# Mutating a nanobody against a LytR/AlgR family response regulator

The target was a LytR/AlgR family response regulator transcription factor from Alteromonadales.

Target sequence (possibly a single domain): MREVELKTITLKGDNKNDEINAAPHHILFIKSSDNYCEITIQEGASTSRKLLRVSLSGLLKQLPEKTIILRCHRSYAVNLQNIQHYSGNAGGLQLSLHTIDIKIPVSRSYVKVIKDALSLIPKSC

Starting nanobody (VHH), numbered sequentially along the chain: QVQLVESGGGLVQAGGSLRLSCAASGFIDDAYYLWWYRQAPGKEREWVAAIDLILGRTWYADSVKGRFTISRDNAKNTVYLQMNSLKPEDTAVYYCNVFEFTRSLKIEQYWGQGTQVTVSA

Folding the sequences together gives this model.
């Protein structure tokens, strides 16, 4: 399969020069803490973590309206294509990622929409 | 709004080939996946093939692997399903479906009206 050239977007923090550029498909997940979002990005064989001073809601509004990066917790958003499998129940899930050994929580109010979305992602075997 | 129209169905003898088209009106470059489904009379709709519209990766149901190929012509906003070595059990109405995820946590789906494929013994 030929590699597709991916479109990048600019994500901005609250300060004038606080910005990063990334292709949305390379964003693995976003974690918010206090006044910052930590954006974990796939860069070839490795990952990087970028910080922006912005709320999770404020950051997500900068994504295209149509996106595979969905909020799954008050403090997390996840790239649906990066999810390997999940465990849990209607009260909450833990998501496992393909490329990094970390668990992403899905809080109760997001369980249905995340499970519905994952059912529409084609399986990798 | 995206509208999808399937075409290319018809009557073919077993062992023959058909190429289905799913033509999209409107903007689908931001859609993430296009699926081909089929539904035979008296059966549940089943998944056949899928393509990632951004990354280009493809998937196939076991029943069609090696016989069907999904592809996209970006210039024509059209996705194809090449169906080779057709069998009577491939007889069905074939549908294309596009879905999008939104940052407001909604899943939007668009379906075509379907195209009939009939494979005679």
């Amino acid at each position: 399969m030929r590699e597709v050239e991916l479109k990048t977007i600019t994500l901005k923090g609250d300060n004038k020069n606080d910005e990063i550029n990334a292709a949305p498909h390379h964003i693995l997940f976003i974690k918010s803490s206090d006044n910052y979002c930590e954006i974990t990005i796939q860069e070839g064989a490795s990952t990087s973590r970028k910080l922006l001073r912005v709320s999770l809601s404020g950051l997500l509004k900068q994504l295209p309206e149509k996106t595979i990066i969905l909020r799954c917790h008050r403090s997390y958003a996840v790239n649906l294509q990066n999810i390997q499998h999940y465990s849990g129940n209607a009260g909450g899930l833990q998501l496992s990622l393909h490329t990094i050994d970390i668990k992403i929580p899905v809080s109760r109010s997001y369980v249905k929409v995340i499970k519905d979305a994952l059912s529409l992602i084609p399986k990798s075997c | 709004q995206v509208q999808l129209v399937e075409s290319g169905g018809g009557l073919v003898q077993a062992g023959g080939s058909l190429r289905l088209s799913c033509a999209a009106s409107g903007f689908i470059d931001d859609a993430y996946y296009l699926w081909w489904y089929r539904q035979a009379p008296g059966k549940e709709r089943e998944w056949v093939a899928a393509i990632d519209l951004i990354l280009g990766r493809t998937w196939y149901a076991d029943s069609v692997k090696g016989r069907f190929t999904i592809s996209r012509d970006n210039a024509k906003n059209t996705v194809y399903l090449q169906m080779n070595s057709l069998k009577p059990e491939d007889t069905a109405v074939y549908y294309c479906n596009v879905f999008e995820f939104t940052r407001s946590l909604k899943i939007e789906q668009y379906w075509g009206q379907g195209t009939q494929v009939t494979v005679s013994a």

All structures and effects on binding described here were computed by a prediction model, and none was measured in a lab.

1. Per the model, binding after L105G in the binder's CDR3 moved neither up nor down relative to the starting design. Leu105 had rested against Leu70 and Tyr110 of the target, whereas glycine only grazed target Leu70 and Val113. Removing a whole hydrophobic side chain at no evident cost suggested that this packing contributed little. The starting design remained the running best.

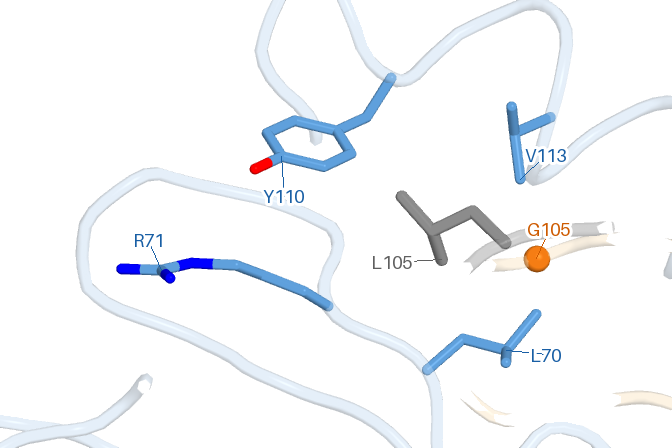
L105G beside target Leu70, Tyr110 and Val113, with the old side chain in gray, the new residue in orange and the target's residues in blue. Throughout, dashed lines are the polar contacts of just the one model drawn; the text goes by what most predictions agree on, which may be fewer bonds.

2. T102L in CDR3 gave a mutant predicted to bind better than the running best. Thr102 had only brushed target Glu65, Lys66, Thr67 and Leu70, while leucine packed against Glu65 and Lys66. Both of these charged residues have nonpolar stretches in their side chains, which leucine may have covered better in this version of the loop. T102L was carried forward.

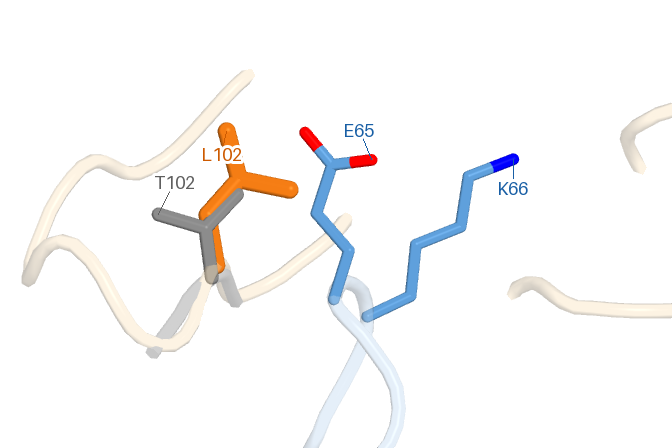
T102L with target Glu65 and Lys66.

3. In CDR1, Y33H greatly weakened predicted binding to the target. Tyr33 had hydrogen-bonded to target Gln81 and lain against Gln81, Ile121 and Pro122. With histidine, the model could not place the binder reliably, so there were no new contacts to compare. A shorter, more polar ring may have been unable to serve both the polar partner and the hydrophobic pair. Tyr33 stayed.

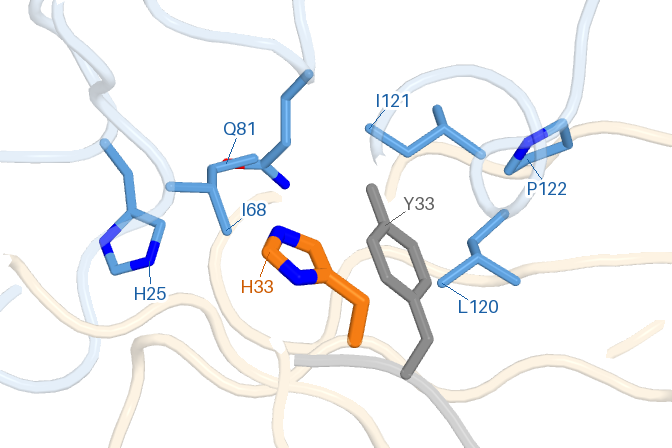
Y33H near target Gln81, Ile121 and Pro122.

4. Modelled binding after Y33W, at the same CDR1 position, moved downward from the running best. Tryptophan kept the packing with target Gln81, Ile121 and Pro122 but lost the hydrogen bond to Gln81. Nearby, binder Trp35 gained contact with target Ile121, and binder Tyr32 lost a hydrogen bond to the backbone of target Ile68. Together with the histidine mutant, this suggested that the site favored tyrosine's particular shape and hydroxyl, and that an aromatic ring alone was insufficient. The mutation was dropped.

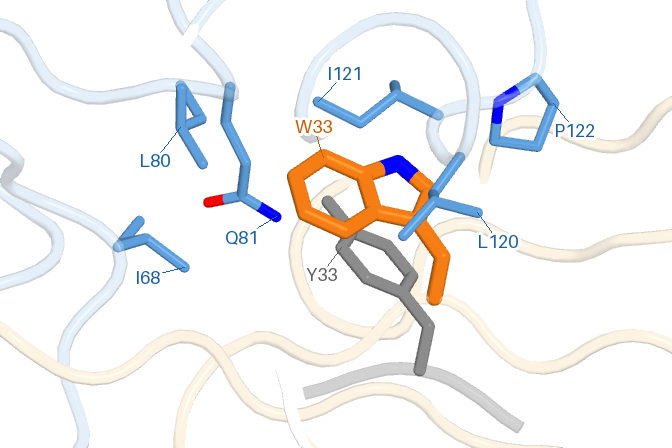
Y33W among target Ile68, Gln81, Ile121 and Pro122.

5. D30E in CDR1 was predicted to be on par with the running best. Aspartate and glutamate each leaned on target Lys66. The extra methylene preserved the negative charge and reached no new partner, which probably explained the tie. Asp30 was retained.

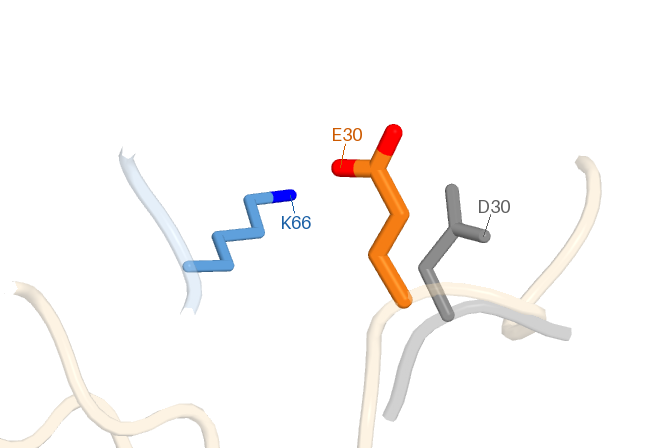
D30E next to target Lys66.

6. A paired change, I54Q in CDR2 and F101I in CDR3, strengthened predicted binding. Gln54 packed against target His25 as isoleucine had, and its polar side chain added a hydrogen bond there. Phe101 had contacted target Ile68, Leu80, Ala117, Leu120 and Ile121; the smaller Ile101 sat against Leu70 instead, keeping the backbone-to-backbone hydrogen bond with target Thr67. Binder Trp35 gained contact with target Ile121, while binder Tyr32 and Asp52 lost their hydrogen bonds to the target's Ile68 backbone and Gln81, respectively. The gain could have come from the new polar contact, an easier fit of CDR3 or both, since neither mutation was tested alone. Both were carried forward.

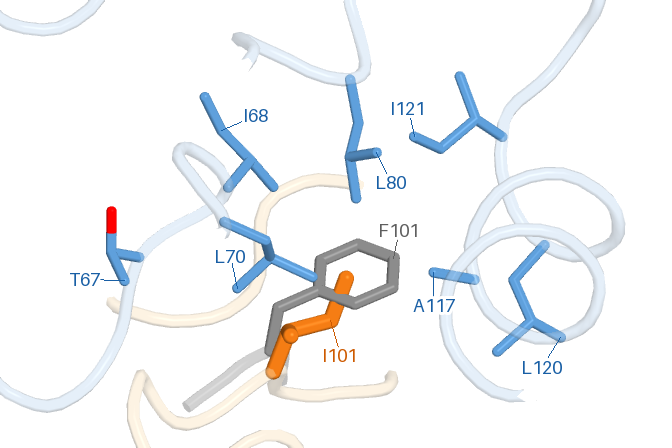
F101I with target Thr67, Ile68, Leu70, Leu80, Ala117, Leu120 and Ile121.

7. According to the model, binding after L102T, which restored the original CDR3 residue, moved upward from the running best. Leucine had packed against target Glu65 and Lys66, and threonine kept only Glu65, so the contacts did not explain the gain. The preference at this position had reversed since mutant 2, perhaps because the neighboring F101I had altered how the loop sat. An earlier choice can therefore be worth retesting once its surroundings change. Thr102 joined Gln54 and Ile101 in the running best.

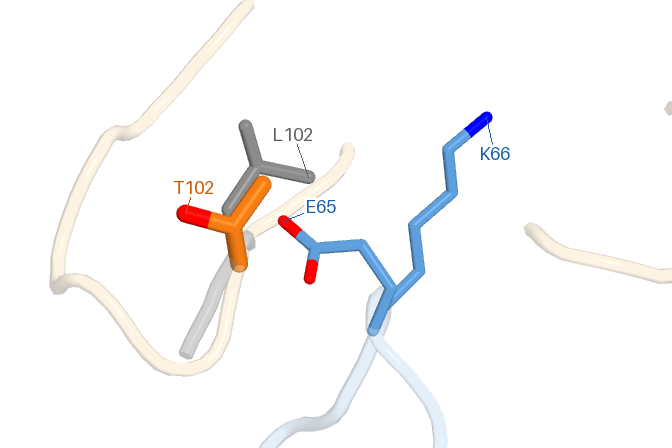
L102T alongside target Glu65 and Lys66.

8. I101H in CDR3 was expected to make a far poorer binder than the running best. Ile101 had touched target Leu70 and Ala117 while pairing its backbone with that of Thr67. The histidine mutant yielded no trustworthy model of the complex. Both phenylalanine and isoleucine had been accommodated here, so the likely problem was a polar imidazole on a hydrophobic patch. Ile101 was kept.

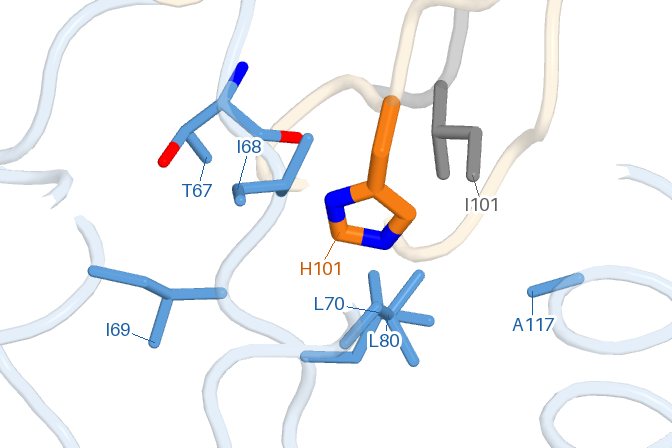
I101H near target Thr67, Ile68, Leu70 and Ala117.

9. In CDR2, W59F left predicted binding about where it was. Tryptophan had lain against target Pro122, and phenylalanine contacted both Pro122 and Lys123. Binder Asp52 regained its hydrogen bond to target Gln81, while binder Leu55 lost contact with target Leu6. Aromatic faces pack well against proline, and the smaller ring apparently sufficed. With no advantage to the swap, Trp59 stayed.

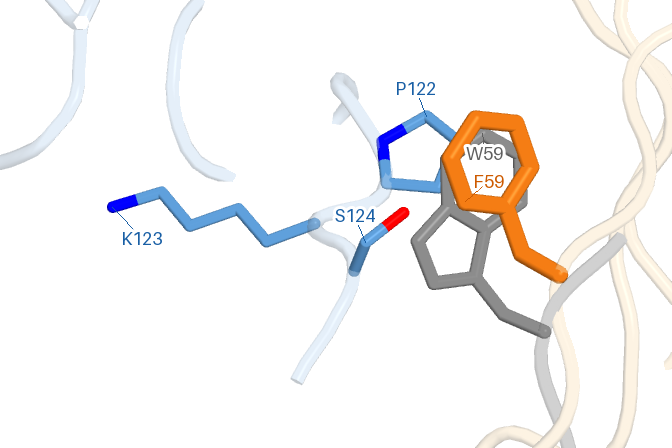
W59F beside target Pro122, Lys123 and Ser124.

10. Computed binding after W35Y in CDR1 plus Q54W in CDR2 fell below that of the running best. Tyr35 preserved the hydrogen bond to the backbone of target Leu120, but packed only against Pro122, where Trp35 had also covered Leu120 and Ile121. Trp54 kept the contact with target His25 and added Leu6. Binder Asp52 gained a hydrogen bond to target Gln81, and binder Gln109 came away from target Leu120. Thinner coverage around Leu120 was a plausible cause, although the effects of the two mutations could not be separated. Neither was kept.

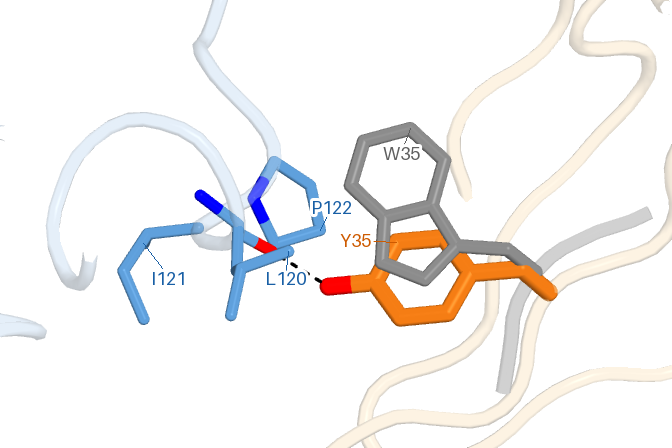
W35Y with target Leu120, Ile121 and Pro122.

11. R103S in CDR3 produced what was predicted to be a much poorer binder. Arg103 had packed against target Lys61 and Glu65, hydrogen-bonded to the Leu63 backbone, and made both a salt bridge and a backbone-to-backbone hydrogen bond with Glu65. With serine, the binding arrangement became too uncertain to read. A short, neutral side chain presumably could replace neither arginine's reach nor its charge. The running best was unchanged.

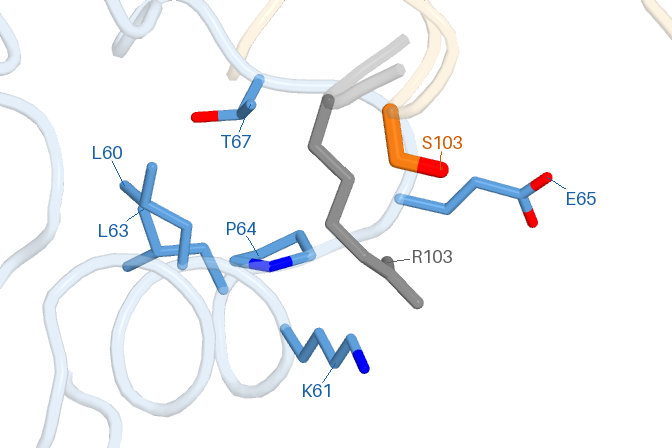
R103S near target Lys61, Leu63 and Glu65.

12. In CDR1, D29S left modelled binding essentially as it was. Neither aspartate nor serine made a consistent contact with the target, so the lost charge probably had no partner to miss it. Asp29 remained.

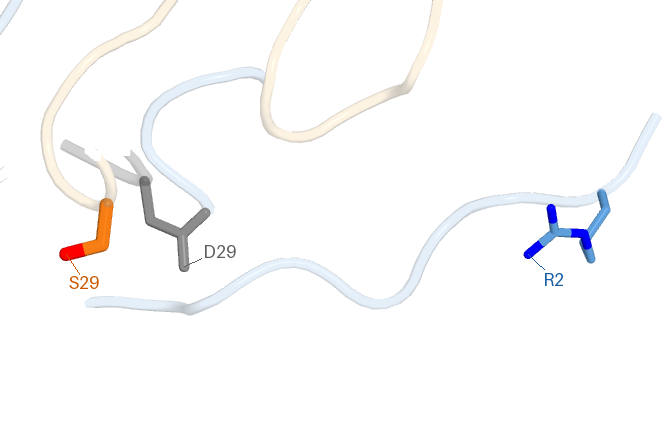
D29S shown with target Arg2.

13. Per the model, binding after W59Y in CDR2 and I107Y in CDR3 dropped sharply relative to the running best. Tyr59 kept the contact with target Pro122 and extended it to Lys123 and Ser124. Ile107 had fitted against Val113, Asp116 and Ala117 on a target helix, and Tyr107 retained only the first two. As with W59F, binder Asp52 gained its bond to target Gln81 and binder Leu55 left target Leu6. The tolerance for phenylalanine at 59 made a bulky ring at 107 the likelier suspect, but neither tyrosine was tried alone. Both mutations were discarded.

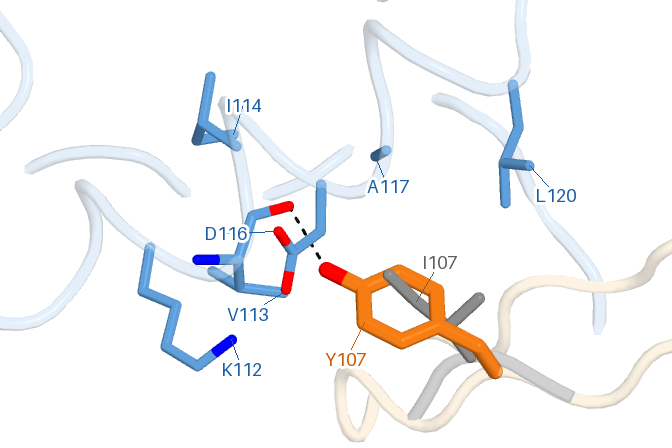
I107Y beside target Val113, Asp116 and Ala117.

14. R103K in CDR3 was predicted to bind less well than the running best. Lysine kept the hydrogen bonds to the target's Leu63 and Glu65 backbones, still packed against Glu65, and added a bond to the Lys61 backbone. However, the salt bridge to Glu65 and the packing against Lys61 disappeared. The loss was smaller than with serine, suggesting that a long, positive side chain did part of the job, while arginine's broad guanidinium group could engage backbone and carboxylate together. Arg103 was retained.

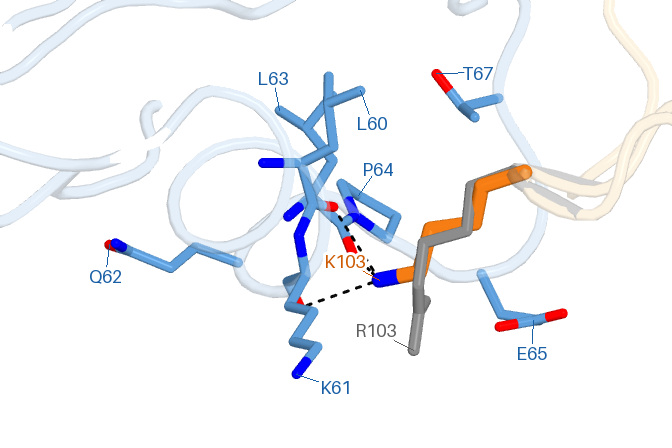
R103K with target Lys61, Leu63 and Glu65.

15. In CDR2, D52F severely weakened predicted binding. Asp52 had only skimmed target Gln81, whereas phenylalanine packed against both Ile68 and Gln81. At the same time, binder Tyr32 lost its contacts with target Thr67 and Ile68. The new ring may have crowded Tyr32 out, in which case its own contacts came at a neighbor's expense. The mutation was not kept.

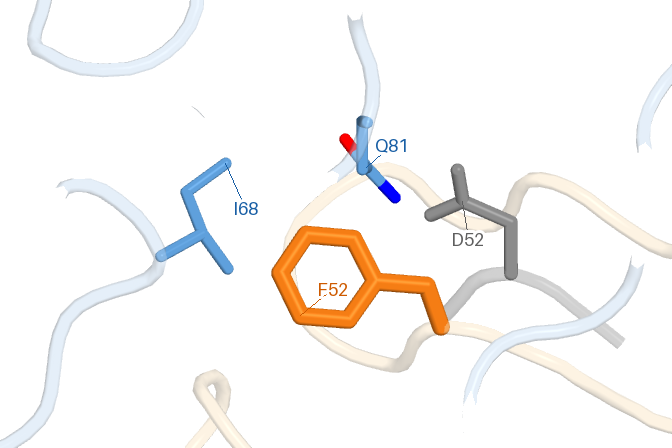
D52F near target Ile68 and Gln81.

The best design overall was mutant 7, which was predicted to bind far better than the starting nanobody and had a confidently modelled interface. Because position 102 had returned to threonine, it differed from the start only by I54Q and F101I.

Final sequence: QVQLVESGGGLVQAGGSLRLSCAASGFIDDAYYLWWYRQAPGKEREWVAAIDLQLGRTWYADSVKGRFTISRDNAKNTVYLQMNSLKPEDTAVYYCNVFEITRSLKIEQYWGQGTQVTVSA

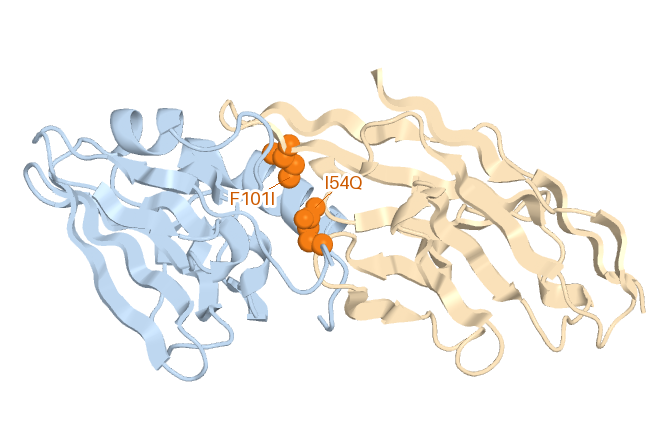
The whole final complex, with the target in pale blue, the binder in pale orange and the side chains changed by I54Q and F101I as orange spheres.

Against this target, the predictions favored a CDR3 that paired its backbone with target Glu65 and Thr67. They preferred arginine at binder position 103, reaching target Glu65 and the Leu63 backbone, and a hydrophobic residue at 101. The best combination put Ile101 against target Leu70 and Ala117 and Gln54 against target His25, and with that pair in place, threonine was preferred to leucine at 102.

The other main contact region was the target's Leu120 to Pro122 stretch, covered by binder aromatics. Tyrosine was favored at 33, where it also hydrogen-bonded to target Gln81, and either tryptophan or phenylalanine served at 59. Binder Trp35 and Ile107 looked worth keeping, though that evidence came only from double mutants. Positions 29, 30 and 105 each tolerated the one substitution tried.

The predictions disfavored histidine at binder positions 33 and 101, tryptophan at 33, serine or even lysine at 103, and a bulky phenylalanine at 52, along with the pairs W35Y/Q54W and W59Y/I107Y.